Q: What is the target?

A: It is a glutathione peroxidase from the fungus Ceratobasidium, possibly just one domain of it.

Q: Here is the target sequence: MILRPALISTALRARPLRSTTSSFILSSFATSSSGPTEYQKRQMGAKETVEAAIAGHKVVVFSKSYCPYCKAAKARIGELDVADVDIYELDEREDGAEIQAYLLDKTKQRTVPNIFISQTHIGGSDDLQAALRKGTVQELLAK

The starting design is this 66-residue minibinder: EILTEYQLAIFYYLRENVPGQTDEAAIKFIRAFRKGELDENEISFILDFVKKHRLNPEEFLYQLKQ

Predicted structure:
Amino acid sequence: MILRPALISTALRARPLRSTTSSFILSSFATSSSGPTEYQKRQMGAKETVEAAIAGHKVVVFSKSYCPYCKAAKARIGELDVADVDIYELDEREDGAEIQAYLLDKTKQRTVPNIFISQTHIGGSDDLQAALRKGTVQELLAK
Amino acid sequence: EILTEYQLAIFYYLRENVPGQTDEAAIKFIRAFRKGELDENEISFILDFVKKHRLNPEEFLYQLKQ
């Protein structure tokens, strides 16, 4: 009983998010003679990685290799016959936690899969299915 | 990897219900649960198993983590 709400909270606390550093980084670098901290470098790199992926590819899936819903989303996307799909397996990346934290800040979505099509945030697996049923995915791919 | 009976139940649930699922990915899923690294969607996958089999969710999750 107690563990169910605490599991979600515990998962958040077990992997603390340092999302507030983005605002601090901007102000600090304007005045500092010292280089960015290791934390600040990783956060700046995660933002750059995510934004470059979204800007540079028709379909982007932020994923975990072991996630059942990610496997379902990737299979469904594979059926679309789109050549320009980029997949980021966050559990296999050293910066995976930072990428996921940035995605939460950017999209308000903590979970994987986290899907973008033509720079538009689709959401997760259920959102992809809904967008496919409405024809929204097909419209975005045509752009 | 040596799995408890609870972990083995989830292992086979993944293998049977996720197309293209591998033993390695199933073990990674269980390890990620034990480390508190699963998001709410991934936890919901476990809870769907629990509901389908009419198990106690609090007890199952506790035992799955051991």

Where does it sit?

A: Its second and third helices and nearby loops cover target Y66, C67, P68 and Y69, and reach target K64, K71, E92, T111 and V112. All structures and binding outcomes here are computed rather than measured.

Q: Binder A25, in helix 2, rests against target Y66. Is the A25E variant predicted to bind more strongly?

A: Yes, much more strongly, and it becomes the running best. E25 keeps that contact and forms a salt bridge with target K71, which also gains a hydrogen bond from the binder's G20 backbone. Pairing opposite charges probably drives the gain.

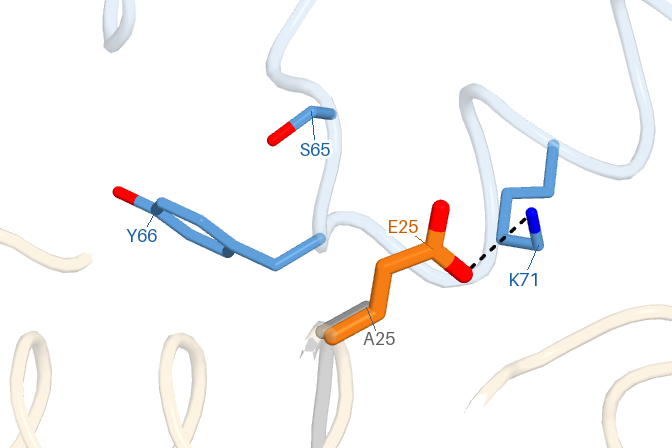
A25E beside target S65, Y66 and K71, with the old side chain gray, the new one orange and target residues blue. Throughout, dashed lines are the polar contacts of just the one model drawn; the text follows the consensus of the predictions, so the two can differ.

Q: Binder K28 lies against target Y66 and forms a salt bridge with target E92. What would you anticipate from K28Y?

A: A large predicted decline. Tyrosine still touches Y66, but the salt bridge goes and the binder shifts. A neutral ring apparently cannot replace the positive charge.

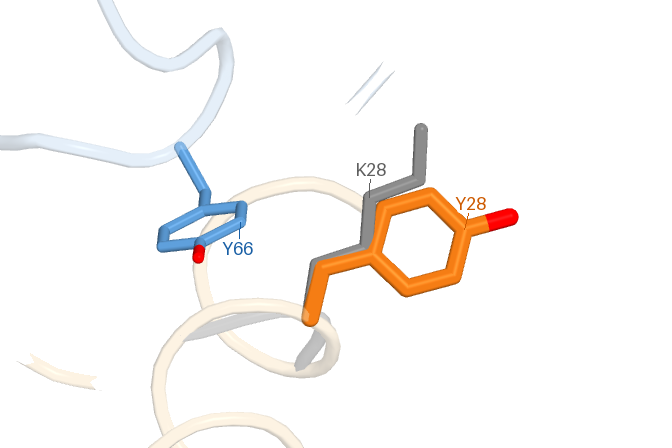
K28Y beside target Y66.

Q: Binder D39, in a loop, touches target T111 and hydrogen-bonds to the backbone of target V112. Tighter or looser after D39S?

A: Far looser, by prediction, and the binder has no reliable placement. Serine may be too short to reach that backbone.

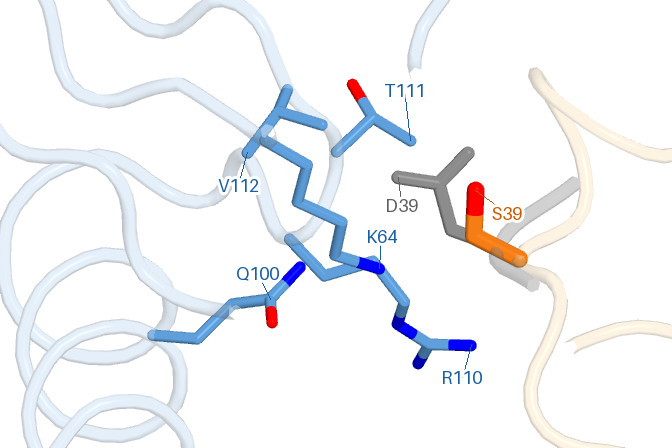
D39S with target K64, T111 and V112 among the residues nearby.

Q: Summarise the consequence of D39Q, at the same spot.

A: Enhanced predicted binding, so this swap is carried forward. Q39 keeps both contacts, suggesting that reach and hydrogen bonding matter more than charge. The binder shifts: its K28 hydrogen-bonds to target S65, and its E5 and A9 meet target L12. Meanwhile its E37 releases target K64, and its E40 and N41 leave target T111, so the source of the gain is uncertain.

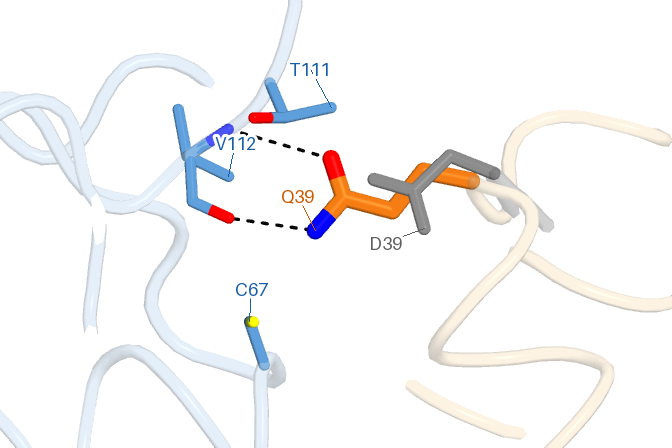
D39Q beside target C67, T111 and V112.

Q: Binder E25 pairs with target K71. Does E25L make the association less stable?

A: Yes, it is predicted to be far less stable, with no dependable bound arrangement. Leucine cannot form a salt bridge, which again points to the value of an acid here.

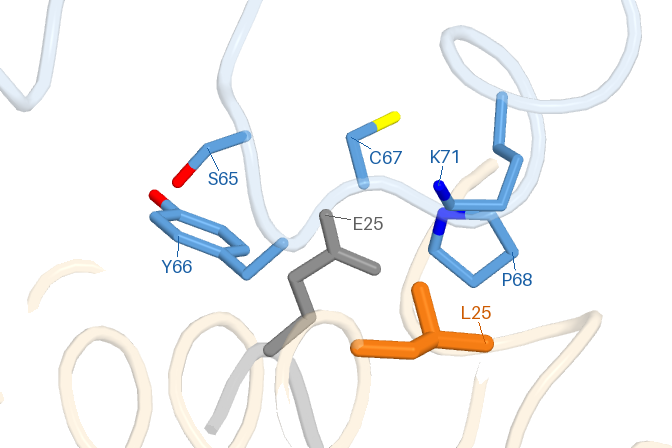
E25L near target Y66, P68 and K71.

Q: Binder V18, in a loop, nestles against target P68 and K71. What's the verdict on V18W?

A: Very unfavourable, with much weaker predicted binding. Where the binder sits becomes uncertain; tryptophan is plausibly too bulky for the space valine fills.

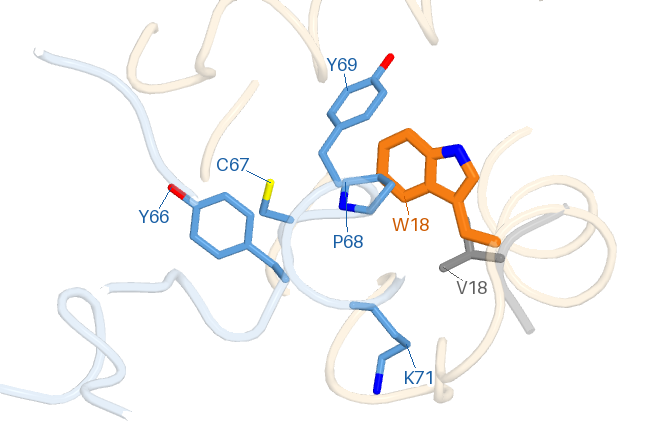
V18W near target P68, Y69 and K71.

Q: Binder N41, in helix 3, meets target Y69 through packing and a backbone hydrogen bond. Is N41K predicted to bind more strongly?

A: No, far more weakly. No trustworthy placement emerges, so it is only an inference that a long, charged side chain fits poorly beside Y69.

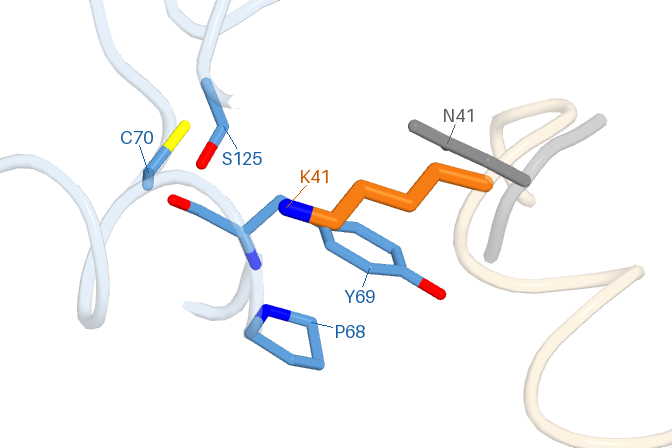
N41K near target P68, Y69 and C70.

Q: Binder E24 has no steady target contact, while binder A32 touches target Y66. What would you anticipate from E24D+A32G, both in helix 2?

A: A steep predicted decline. Neither new residue keeps in contact with the target, and the shifted binder loses its links to target S65 and L12 through K28, E5 and A9, despite added packing on target Y66 and V112. Glycine removes a methyl group and can loosen a helix, but this trial cannot separate the swaps.

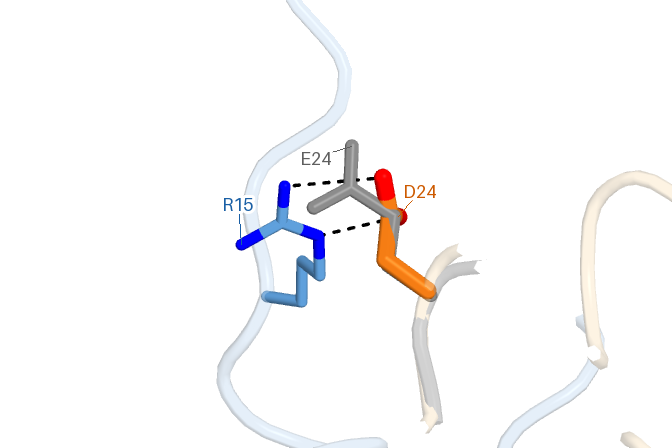
E24D, one of the paired swaps, near target R15.

Q: Binder L3, in the opening loop, touches target L17. Tighter or looser after L3N?

A: Looser, as modelled. N3 has no lasting contact, and the binder moves, also losing packing against target I8 and L12. Giving up a hydrophobic contact may be the cause.

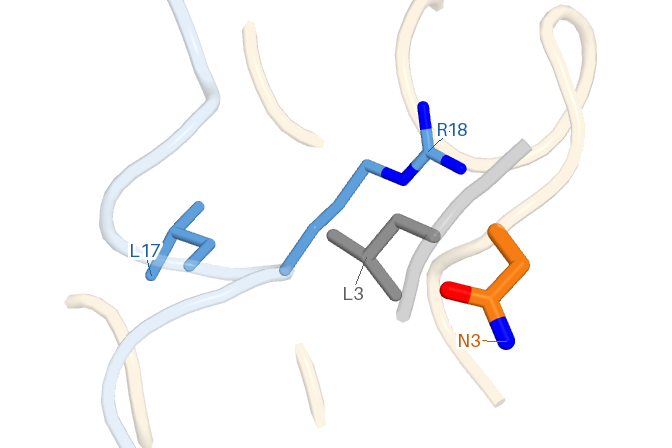
L3N near target L17 and R18.

Q: Binder Q21, in a loop, leans on target K71, while binder V50, in helix 3, has no regular target partner. Summarise the consequence of Q21M+V50A.

A: Enhanced binding is predicted, making this the running best. M21 stays against K71, and A50 remains out of contact. The binder shifts, bringing its E25 against target S65 and dropping contacts with target I8 and L12, so those seem dispensable. Methionine may suit the lysine's hydrocarbon stem, though either swap could be responsible.

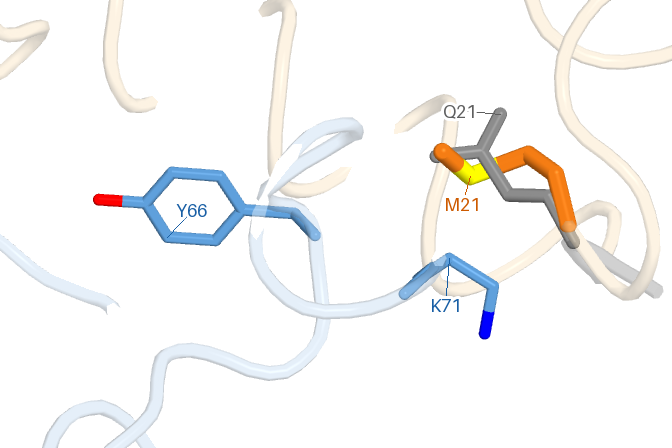
Q21M beside target Y66 and K71.

Q: Binder D23, in helix 2, makes no steady contact with the target. Does D23L make the association less stable?

A: No, predicted stability is about the same, and the running best stands. The binder moves, but leucine finds no partner either.

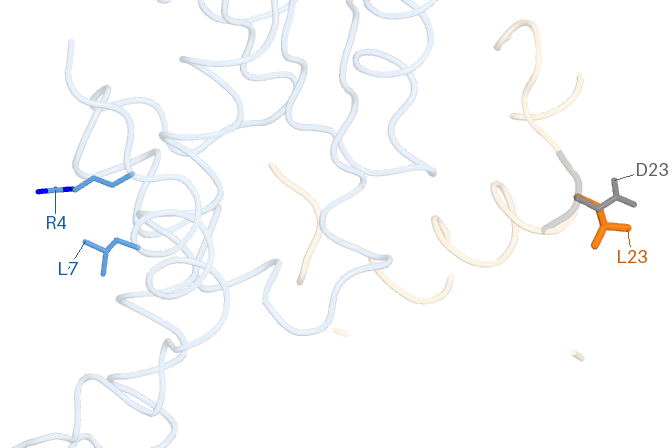
D23L near target R4 and L7.

Q: Binder M21 touches target K71, and binder F45, in helix 3, sits on target P68. What's the verdict on M21L+F45L?

A: Unfavourable, with weaker predicted binding. Both contacts survive, L21 adds target Y66 and L45 adds target Y69, but binder E42 loses target C67. Branched leucine may fit less well at one position or both.

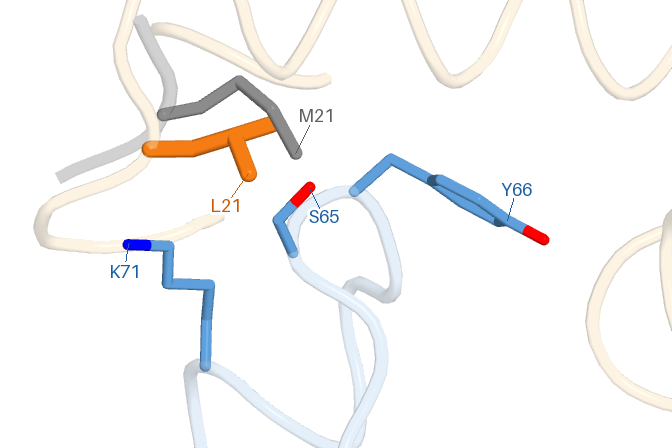
M21L beside target S65, Y66 and K71.

Q: With binder F45 back on target P68, is F45M predicted to bind more strongly?

A: No, it appears comparable, so F45 stays. Methionine touches target P68 and Y69, suggesting that a flexible hydrophobic chain can stand in for the ring.

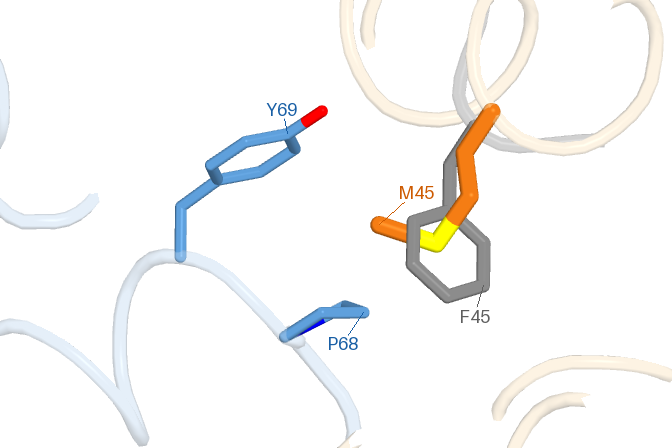
F45M beside target P68 and Y69.

Q: Binder F11, in helix 1, has no persistent target contact. What would you anticipate from F11Y?

A: Essentially no predicted change, and the swap is not kept. Tyrosine also stays unengaged, which probably explains why its hydroxyl adds nothing.

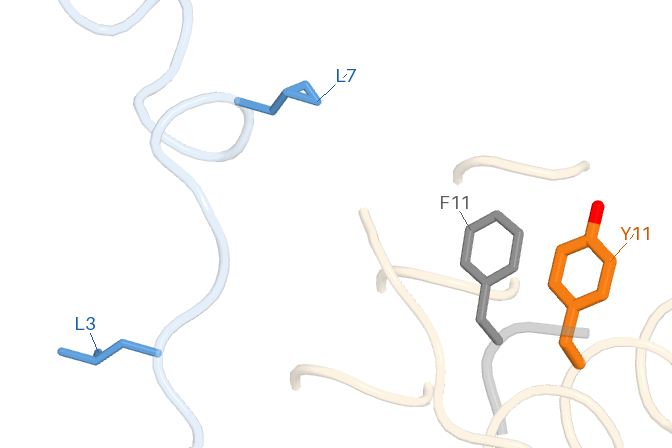
F11Y near target L3 and L7.

Q: Back at binder D23, which lacks a target partner: tighter or looser after D23K?

A: Neither, really, in the prediction, so D23 remains. The binder shifts without lysine engaging the target. Acidic, hydrophobic and basic side chains all seem tolerated here.

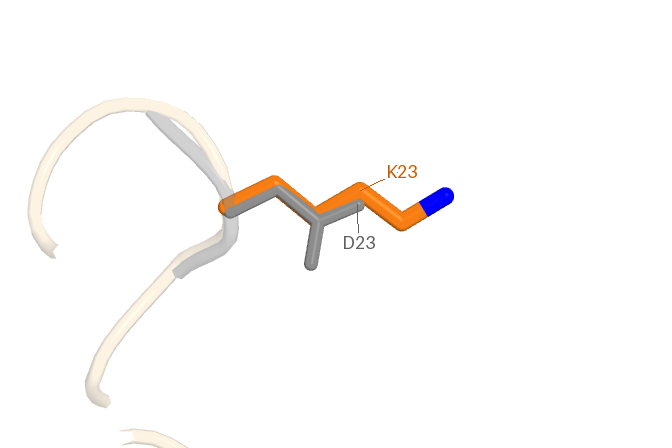
D23K, with no target residue close enough to draw.

Q: Binder I27, in helix 2, also has no steady target contact. Summarise the consequence of I27M.

A: Reduced predicted binding. The binder shifts, and methionine makes no steady contact either, so the contacts do not explain the loss.

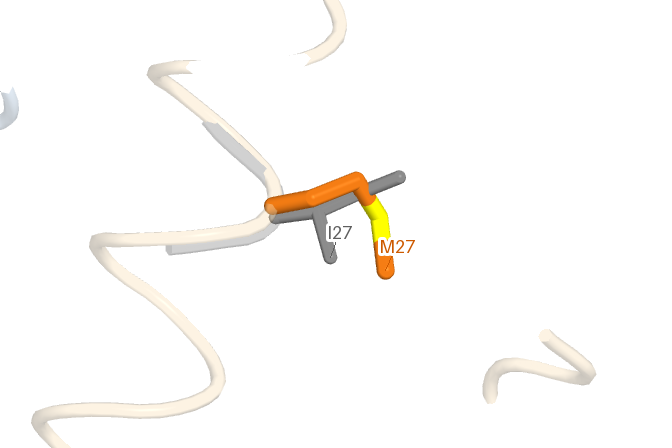
I27M, with no target residue in drawing range.

Q: Binder L8, in helix 1, has no consistent target contact, while binder E25 touches target S65 and pairs with target K71. Does L8K+E25D make the association less stable?

A: No, computed stability is about the same, and the running best is unchanged. K8 finds no partner, D25 keeps both interactions and also presses against K71, and binder P19 meets target A75. The shorter acid seems sufficient, at least alongside L8K.

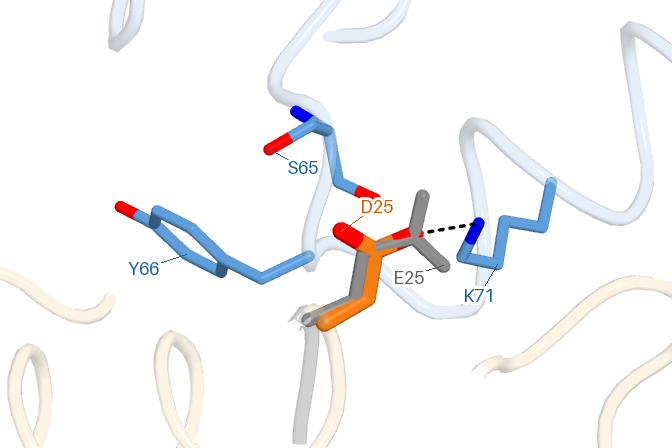
E25D beside target S65, Y66 and K71.

Q: Which design is best overall?

A: It carries Q21M+A25E+D39Q+V50A, has a confidently modelled interface, and is predicted to bind far better than the start. Its sequence is: EILTEYQLAIFYYLRENVPGMTDEEAIKFIRAFRKGELQENEISFILDFAKKHRLNPEEFLYQLKQ

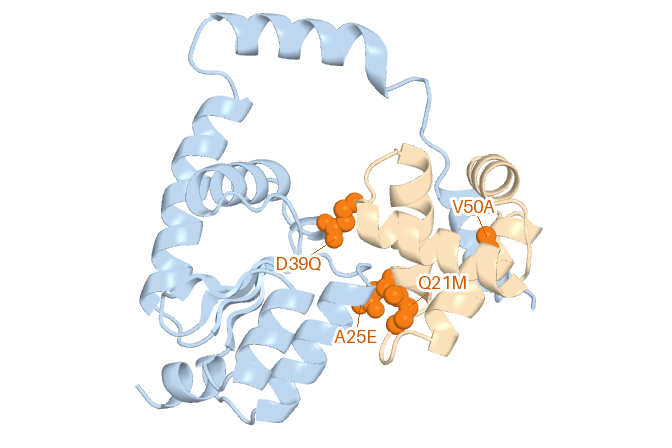
The final complex, with the target pale blue, the binder pale orange and side chains that differ from the start as orange spheres.

Q: What does this target want from a binder?

A: The predictions favour a hydrophobic centre flanked by matched charges. Binder F29, A32 and L38 cover target Y66, while binder V18, F29 and F45 cover target P68. Binder position 18 does better with compact valine than with tryptophan, and position 45 accepts phenylalanine or methionine.

Around that centre, they favour an acid at binder position 25 for target K71, which binder G20 and M21 also contact, and lysine at binder position 28 for target D91 and E92. Binder position 39 suits a polar side chain that reaches the target's V112 backbone, with glutamine the best tried. Binder N41 and E42 hold target Y69, and E42 also touches target C67.

They argue against removing those salt bridges, serine at binder position 39 and lysine at 41. E24D+A32G and M21L+F45L are disfavoured as pairs. Positions outside the main interface also need care: binder 11 and 23 tolerate the swaps tried, but L3N and I27M both weaken predicted binding.